Client: The target is 1-pyrroline-5-carboxylate dehydrogenase from a Betaproteobacteria bacterium.

Target sequence: MLTGLLANPLYVRVRKNQFRVRSLESAKEATFDAQPPFTTARLLIGQFLAAESALKRAVKEMSKGGIFAVSPQVLIQPLEMLEGGLSEVEERALREVAMGAGASKVVVWVGRELTDAEVRDKLSGK

Starting nanobody: QVQLQESGGGLVQPGGSLRLSCAASGSIKDIFYMGWYRQPPGKQREWVATIFYNGEPDYADSVKGRFAISRDNAKNTVYLQMNDLKPEDTAVYYCNAVRNGKESWGQGTQVTVSS

The two are predicted to dock like this:
């Protein structure tokens, strides 16, 4: 167990009605389309329960094969619907969805897509 | 968990109005998400409207402009004002809340729009 300060780090990228989830431990990466959809005309995460359900399934799938079931540490990054920046409601919706999906720690990131090392740095508080 | 109780449903003619209430058993001030879903006869439950902790609303396209969601933190109650009701609005309406990632649901109130 040499992952240092992070337990089950996941990089979650959010597009309309979709989560792309990468496990930093396994380097496995997959895309999960939401059913039902969660994006509304106004908000990327508009239908909260639909988004939570989809991410919960994604986290469960991406955590298979581990010897220890540990709560993930999630960096979540919206990639769409960012005109005018990320509002307080939008940021909190991302945090709450990741928490509802089982995350023990959540970092919301807006900006360019990140490397695994950068994701680890942000989850560790750097 | 928050206990939720809906009221205000009933029978109304097309073009009419109803106001639904969702009373919570405790403070809703810091509840991130409260909202309304509905289940039409023979169909799956569908989202209607959301009100966030800061009072900002969001609506399904089918009800935008006709329905208004609001919250009264002092009364621990969320309202759904439904105007210009149509037969397709007939459904059991459910109130919902999410606190700390855990959902709570009311038992539902029937709304029937029929001539």
């Amino acid at each position: 167990m040499l992952t240092g300060l992070l337990a089950n780090p996941l990089y979650v990228r959010v597009r309309k009605n979709q989560f792309r989830v990468r496990s930093l431990e396994s380097a496995k990466e997959a895309t999960f389309d939401a059913q039902p959809p969660f994006t509304t005309a106004r908000l990327l995460i508009g239908q909260f329960l639909a988004a939570e359900s989809a991410l919960k399934r994604a986290v469960k799938e991406m955590s298979k094969g581990g010897i220890f079931a540990v709560s993930p540490q999630v960096l979540i990054q919206p990639l769409e619907m960012l005109e005018g920046g990320l509002s307080e409601v939008e940021e909190r919706a991302l945090r709450e969805v990741a928490m509802g999906a089982g995350a023990s720690k959540v970092v919301v990131w807006v900006g360019r897509e990140l490397t695994d090392a950068e994701v680890r740095d942000k989850l560790s508080g750097k | 968990q928050v206990q939720l109780q809906e009221s205000g449903g009933g029978l109304v003619q097309p073009g009419g109005s109803l106001r639904l209430s969702c009373a919570a058993s405790g403070s809703i001030k810091d509840i991130f998400y409260m909202g309304w879903y509905r289940q039409p006869p023979g169909k799956q439950r569908e989202w209607v409207a959301t009100i966030f902790y800061n009072g900002e609303p969001d609506y399904a396209d089918s009800v935008k402009g006709r329905f208004a969601i609001s919250r009264d933190n002092a009364k621990n109650t969320v309202y759904l004002q439904m105007n210009d009701l149509k037969p397709e609005d007939t459904a059991v309406y459910y109130c919902n809340a999410v606190r700390n990632g855990k959902e709570s649901w009311g038992q539902g109130t029937q709304v029937t729009v029929s001539s």

Consultant: Every structure and binding effect here is a computational prediction, with no experimental measurement behind it.

Client: Numbering sequentially, the first mutant changes the binder's CDR3: G to Y at position 101 and E to T at position 103. G101 grazes target E52, E96 and G100, while E103 rests on target L49. Will the binder engage more strongly?

Consultant: Yes, far more strongly by prediction, so this becomes the running best. Y101 makes a backbone hydrogen bond to target E96 and packs against E96, M99 and G100, while T103 stays on L49. The added grip on that helix may help, but the replacements share the credit.

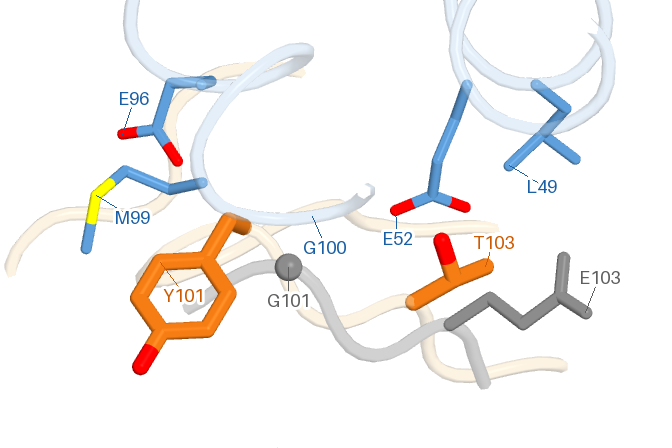
G to Y at position 101 and E to T at position 103 near target L49, E96, M99 and G100, with old side chains gray, new ones orange and target residues blue. The close-ups each come from a single predicted structure, whose polar contacts are dashed; the text goes by what most predictions agree on, which may be fewer bonds.

Client: Take D to Q at position 30 and N to F at position 54. D30 has a backbone hydrogen bond to target R92, and N54 brushes target V89. Is binding better, or not?

Consultant: Not. It's predicted to be far worse, with no reliable bound arrangement. Losing an acid near R92 or crowding V89 could be responsible.

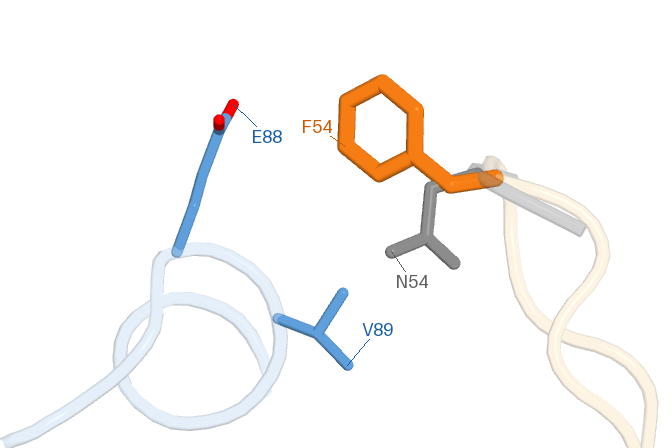
N to F at position 54, near target E88 and V89.

Client: Predict the outcome of Y to T at position 33 and F to I at position 52. Y33 lies against target F48, and F52 against target L43 and V89.

Consultant: Complex formation is predicted to be strongly disfavoured, and the binder finds no convincing placement. Two rings become shorter, branched side chains, which may leave gaps against these hydrophobic residues.

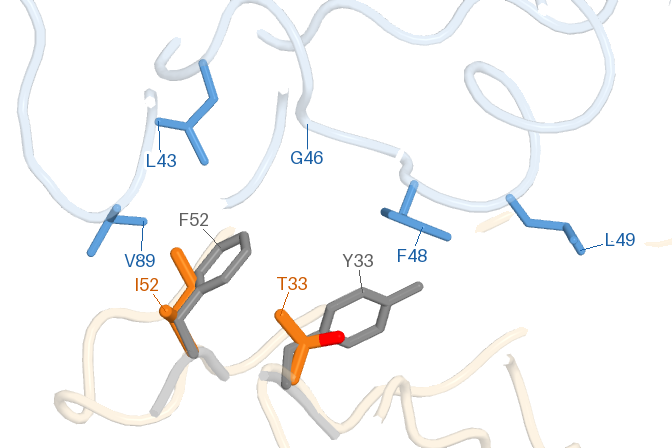
Y to T at position 33 and F to I at position 52, near target L43, F48 and V89.

Client: Consider D to N at position 58 and Y to D at position 101. D58 hydrogen-bonds to target T40 and touches R42; Y101 holds target E96, M99 and G100. In which direction is binding pushed?

Consultant: Steeply downward in the prediction, leaving the complex poorly defined. One replacement removes a negative charge near R42 and the other adds one near E96, so either could hurt.

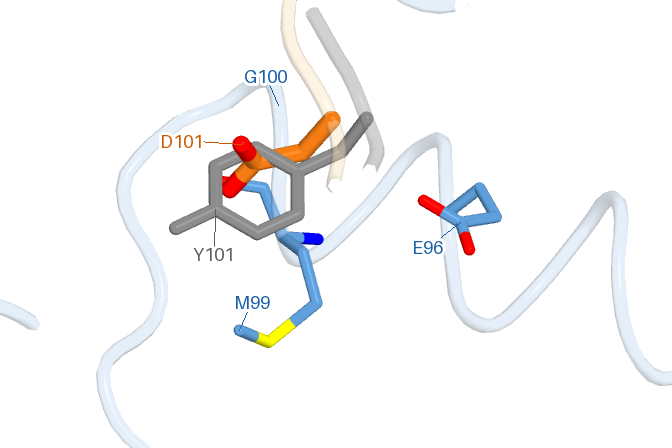
Y to D at position 101, near target E96, M99 and G100.

Client: Binder E56 forms a salt bridge with target R42. Will E to L at position 56 strengthen engagement?

Consultant: No, predicted binding is about as strong, and the running best stays. L56 leans on R42, so packing along the arginine may make up for the lost charge pair.

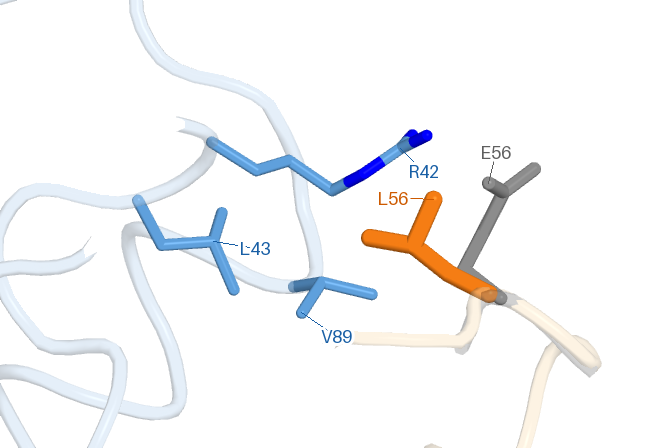
E to L at position 56, near target R42, L43 and V89.

Client: Take Y to K at position 53 and Y to Q at position 101. Y53 hydrogen-bonds to target E88 and packs on V89; Y101 sits on target E96, M99 and G100. Is binding better?

Consultant: It's predicted to be much worse, with no dependable binding position. Both tyrosine sites change, so this mutant cannot separate their effects.

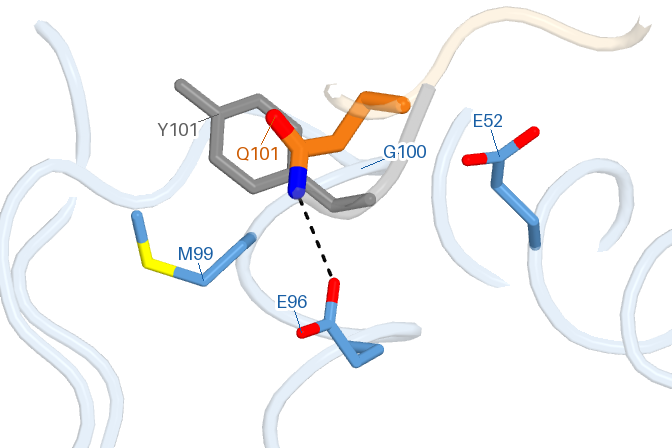
Y to Q at position 101, near target E52, E96, M99 and G100.

Client: Predict the outcome of Y to K at position 53 alone, replacing that same partner of target E88 and V89.

Consultant: Complex formation is predicted to be strongly disfavoured, so this replacement could account for the previous loss. K53 keeps no stable contact. Lysine might seem suited to E88, but it probably covers V89 poorly and may be repelled by target R92.

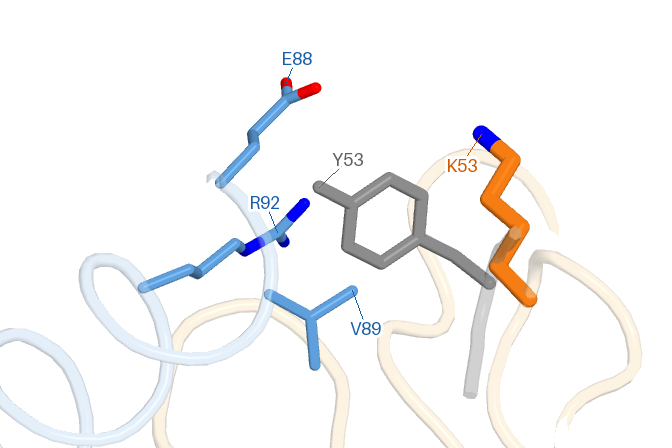
Y to K at position 53, near target E88, V89 and R92.

Client: Consider E to L at position 56 with P to T at position 57. E56 pairs with the charge of target R42, and P57 makes a backbone hydrogen bond to it. Which way does binding go?

Consultant: Upward, by prediction, and both replacements enter the running best. T57 keeps the hydrogen bond, while L56 now reaches target L43 as well as R42. Since leucine alone was neutral, removing the rigid proline may let it settle better.

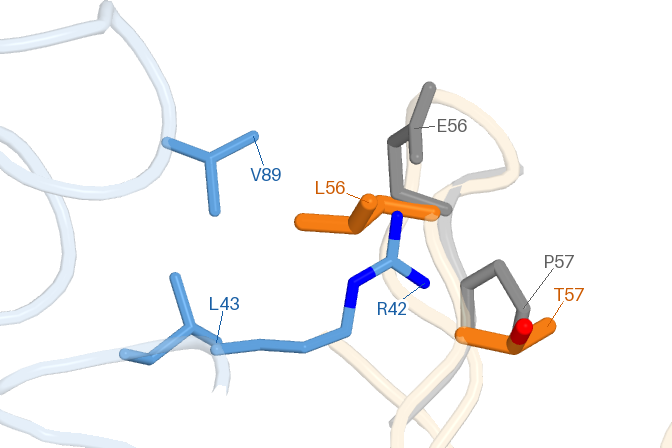
E to L at position 56 and P to T at position 57, near target R42 and L43.

Client: Will L to E at position 56 and N to D at position 100 strengthen engagement? L56 covers target R42 and L43, and binder N100 just reaches target E96.

Consultant: No, the binder is expected to engage less strongly. E56 only skims target R42 and V89, without regaining its salt bridge, and D100 remains at the edge of E96. Lost packing and charge repulsion are both plausible causes.

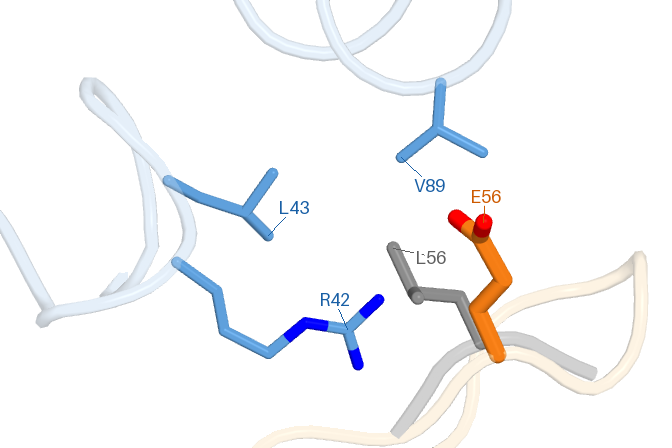
L to E at position 56, near target R42, L43 and V89.

Client: Binder T103 rests on target L49. Is binding better after T to D at position 103?

Consultant: Not better; it's predicted to be about unchanged, so T103 stays. D103 also touches L49, suggesting that this position tolerates different small polar side chains.

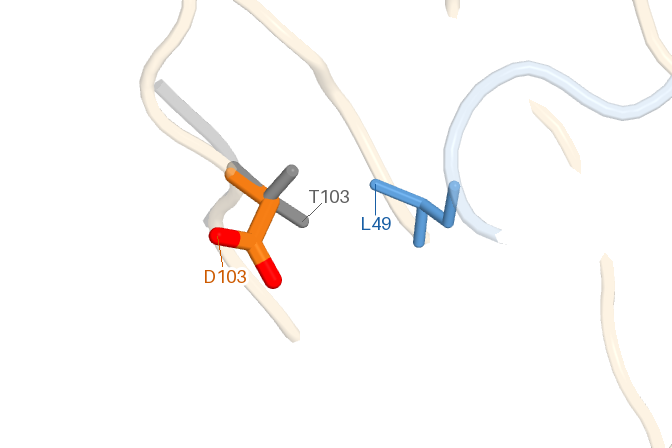
T to D at position 103, beside target L49.

Client: Predict the outcome of N to H at position 54 and Y to W at position 101. N54 now packs on target V89, and Y101 on target E96, M99 and G100.

Consultant: Complex formation is predicted to be disfavoured. H54 has no lasting contact, while W101 keeps tyrosine's partners and backbone hydrogen bond. The larger ring reaches nothing new, but either replacement could cause the decline.

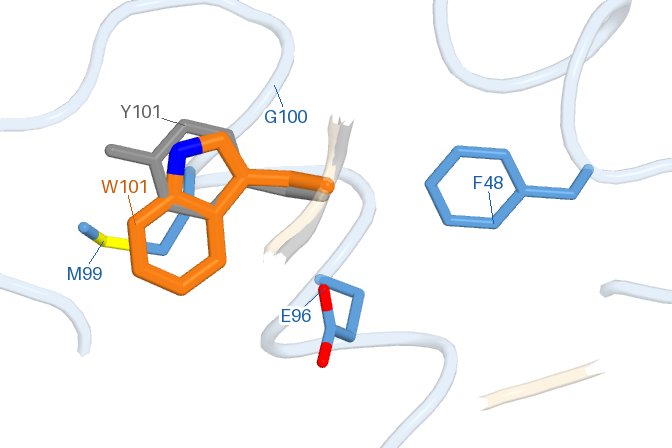
Y to W at position 101, near target F48, E96, M99 and G100.

Client: Consider Y to F at position 33 and V to D at position 98. Both original residues touch target F48. In which direction is binding pushed?

Consultant: Downward, as modelled. F33 still meets F48, but D98 loses that contact and brings its negative charge close to target E96. That makes aspartate the likelier cause, though it isn't isolated.

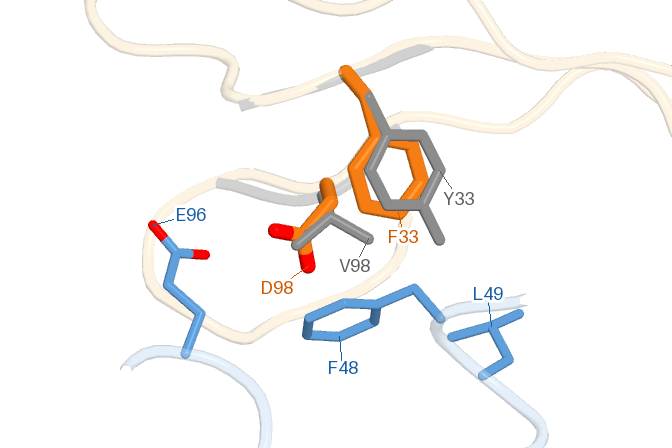
Y to F at position 33 and V to D at position 98, near target F48, L49 and E96.

Client: Will Y to L at position 33, again replacing a neighbour of target F48, let the binder engage more strongly?

Consultant: Yes, more strongly in the prediction, and L33 joins the running best. It packs on F48 too, and no new contact explains the gain. Leucine may simply fit the space more comfortably.

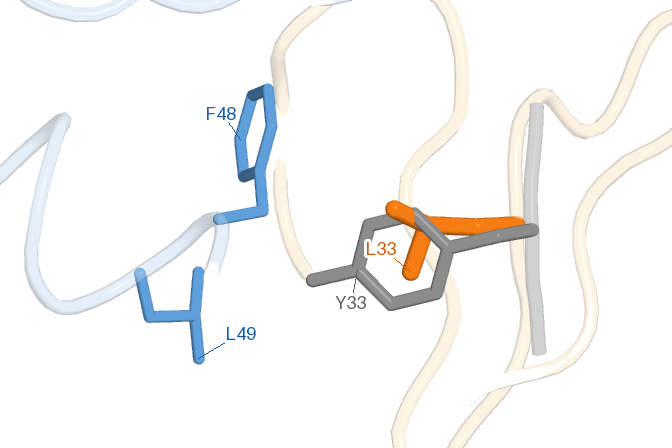
Y to L at position 33, near target F48 and L49.

Client: Take D to Y at position 30 and F to V at position 52. D30 now only grazes target R92, while F52 spans target L43 and V89. Is binding better?

Consultant: No, it's expected to be far worse. Y30 likewise grazes R92. V52 keeps V89 but loses L43, and binder L56 and F32 lose contact with target L43 and V89, respectively. Valine may be too short to support this cluster, although Y30 could contribute.

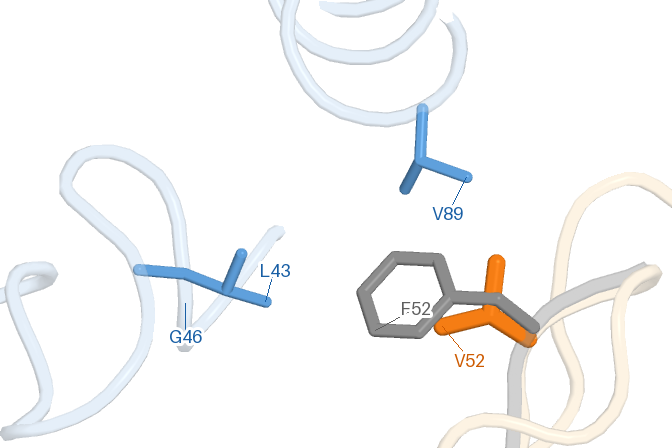
F to V at position 52, near target L43, G46 and V89.

Client: Binder L33 sits against target F48. Predict the outcome of L to W at position 33.

Consultant: Complex formation is predicted to be disfavoured. W33 still touches F48, but binder Y101 loses target G100. The extra bulk may shift the binder, consistent with leucine also outperforming tyrosine.

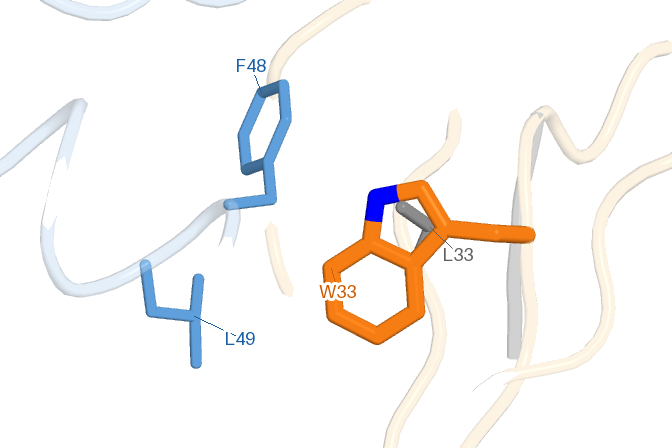
L to W at position 33, near target F48 and L49.

Client: Binder Y101 packs on target E96, M99 and G100, with a backbone hydrogen bond to E96. Which way does Y to N at position 101 push binding?

Consultant: Nowhere; predicted binding stays roughly put, so Y101 remains. N101 keeps the hydrogen bond and the packing on M99 and G100, suggesting that a ring is dispensable here.

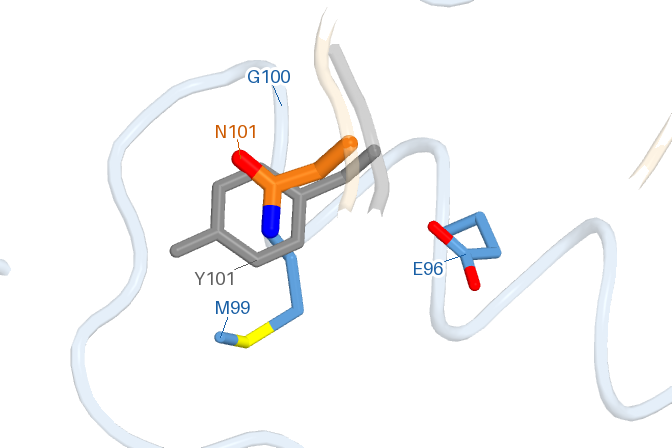
Y to N at position 101, near target E96, M99 and G100.

Client: Which design comes out best overall?

Consultant: The one carrying L33, L56, T57, Y101 and T103. It is predicted to bind far better than the start, with a confidently modelled interface.

Final sequence: QVQLQESGGGLVQPGGSLRLSCAASGSIKDIFLMGWYRQPPGKQREWVATIFYNGLTDYADSVKGRFAISRDNAKNTVYLQMNDLKPEDTAVYYCNAVRNYKTSWGQGTQVTVSS

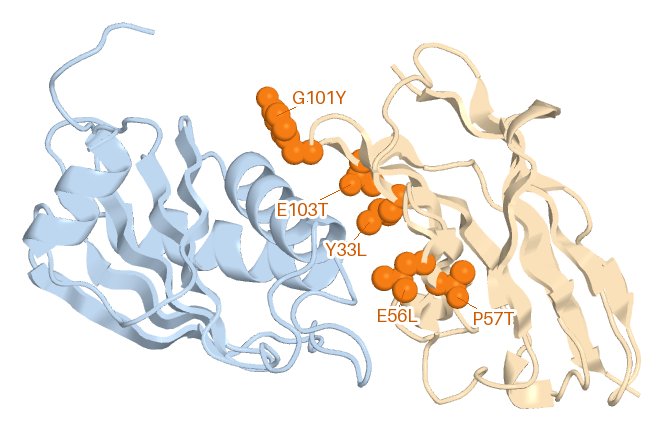
The whole final complex, with the target pale blue, the binder pale orange and side chains that differ from the start as orange spheres.

Client: What does this target want from a binder?

Consultant: The predictions favour hydrophobic cover for target F48, L49, L43 and V89. Binder F32 spans F48, V89, R92, A93 and E96, while L33 and V98 meet F48. Framework Y37 and W105 cover L49, and W47 meets target T40 and Q47. These framework residues and F32 were never varied.

Position 33 does best with leucine rather than a large ring. Keeping F52 and Y53 over the L43 and V89 patch is favoured, as is L56 paired with T57. Hydrogen bonds link binder D58 to target T40, the backbone at 57 to R42, and the backbone at 101 to E96. Position 101 accepts tyrosine or asparagine, and 103 threonine or aspartate.

The predictions argue against lysine at 53 and tryptophan at 33. Less certainly, because these changes came in pairs, they discourage shrinking 52, putting rings at 54, replacing D30, and adding acids at 98, 100 or 101 near target E96.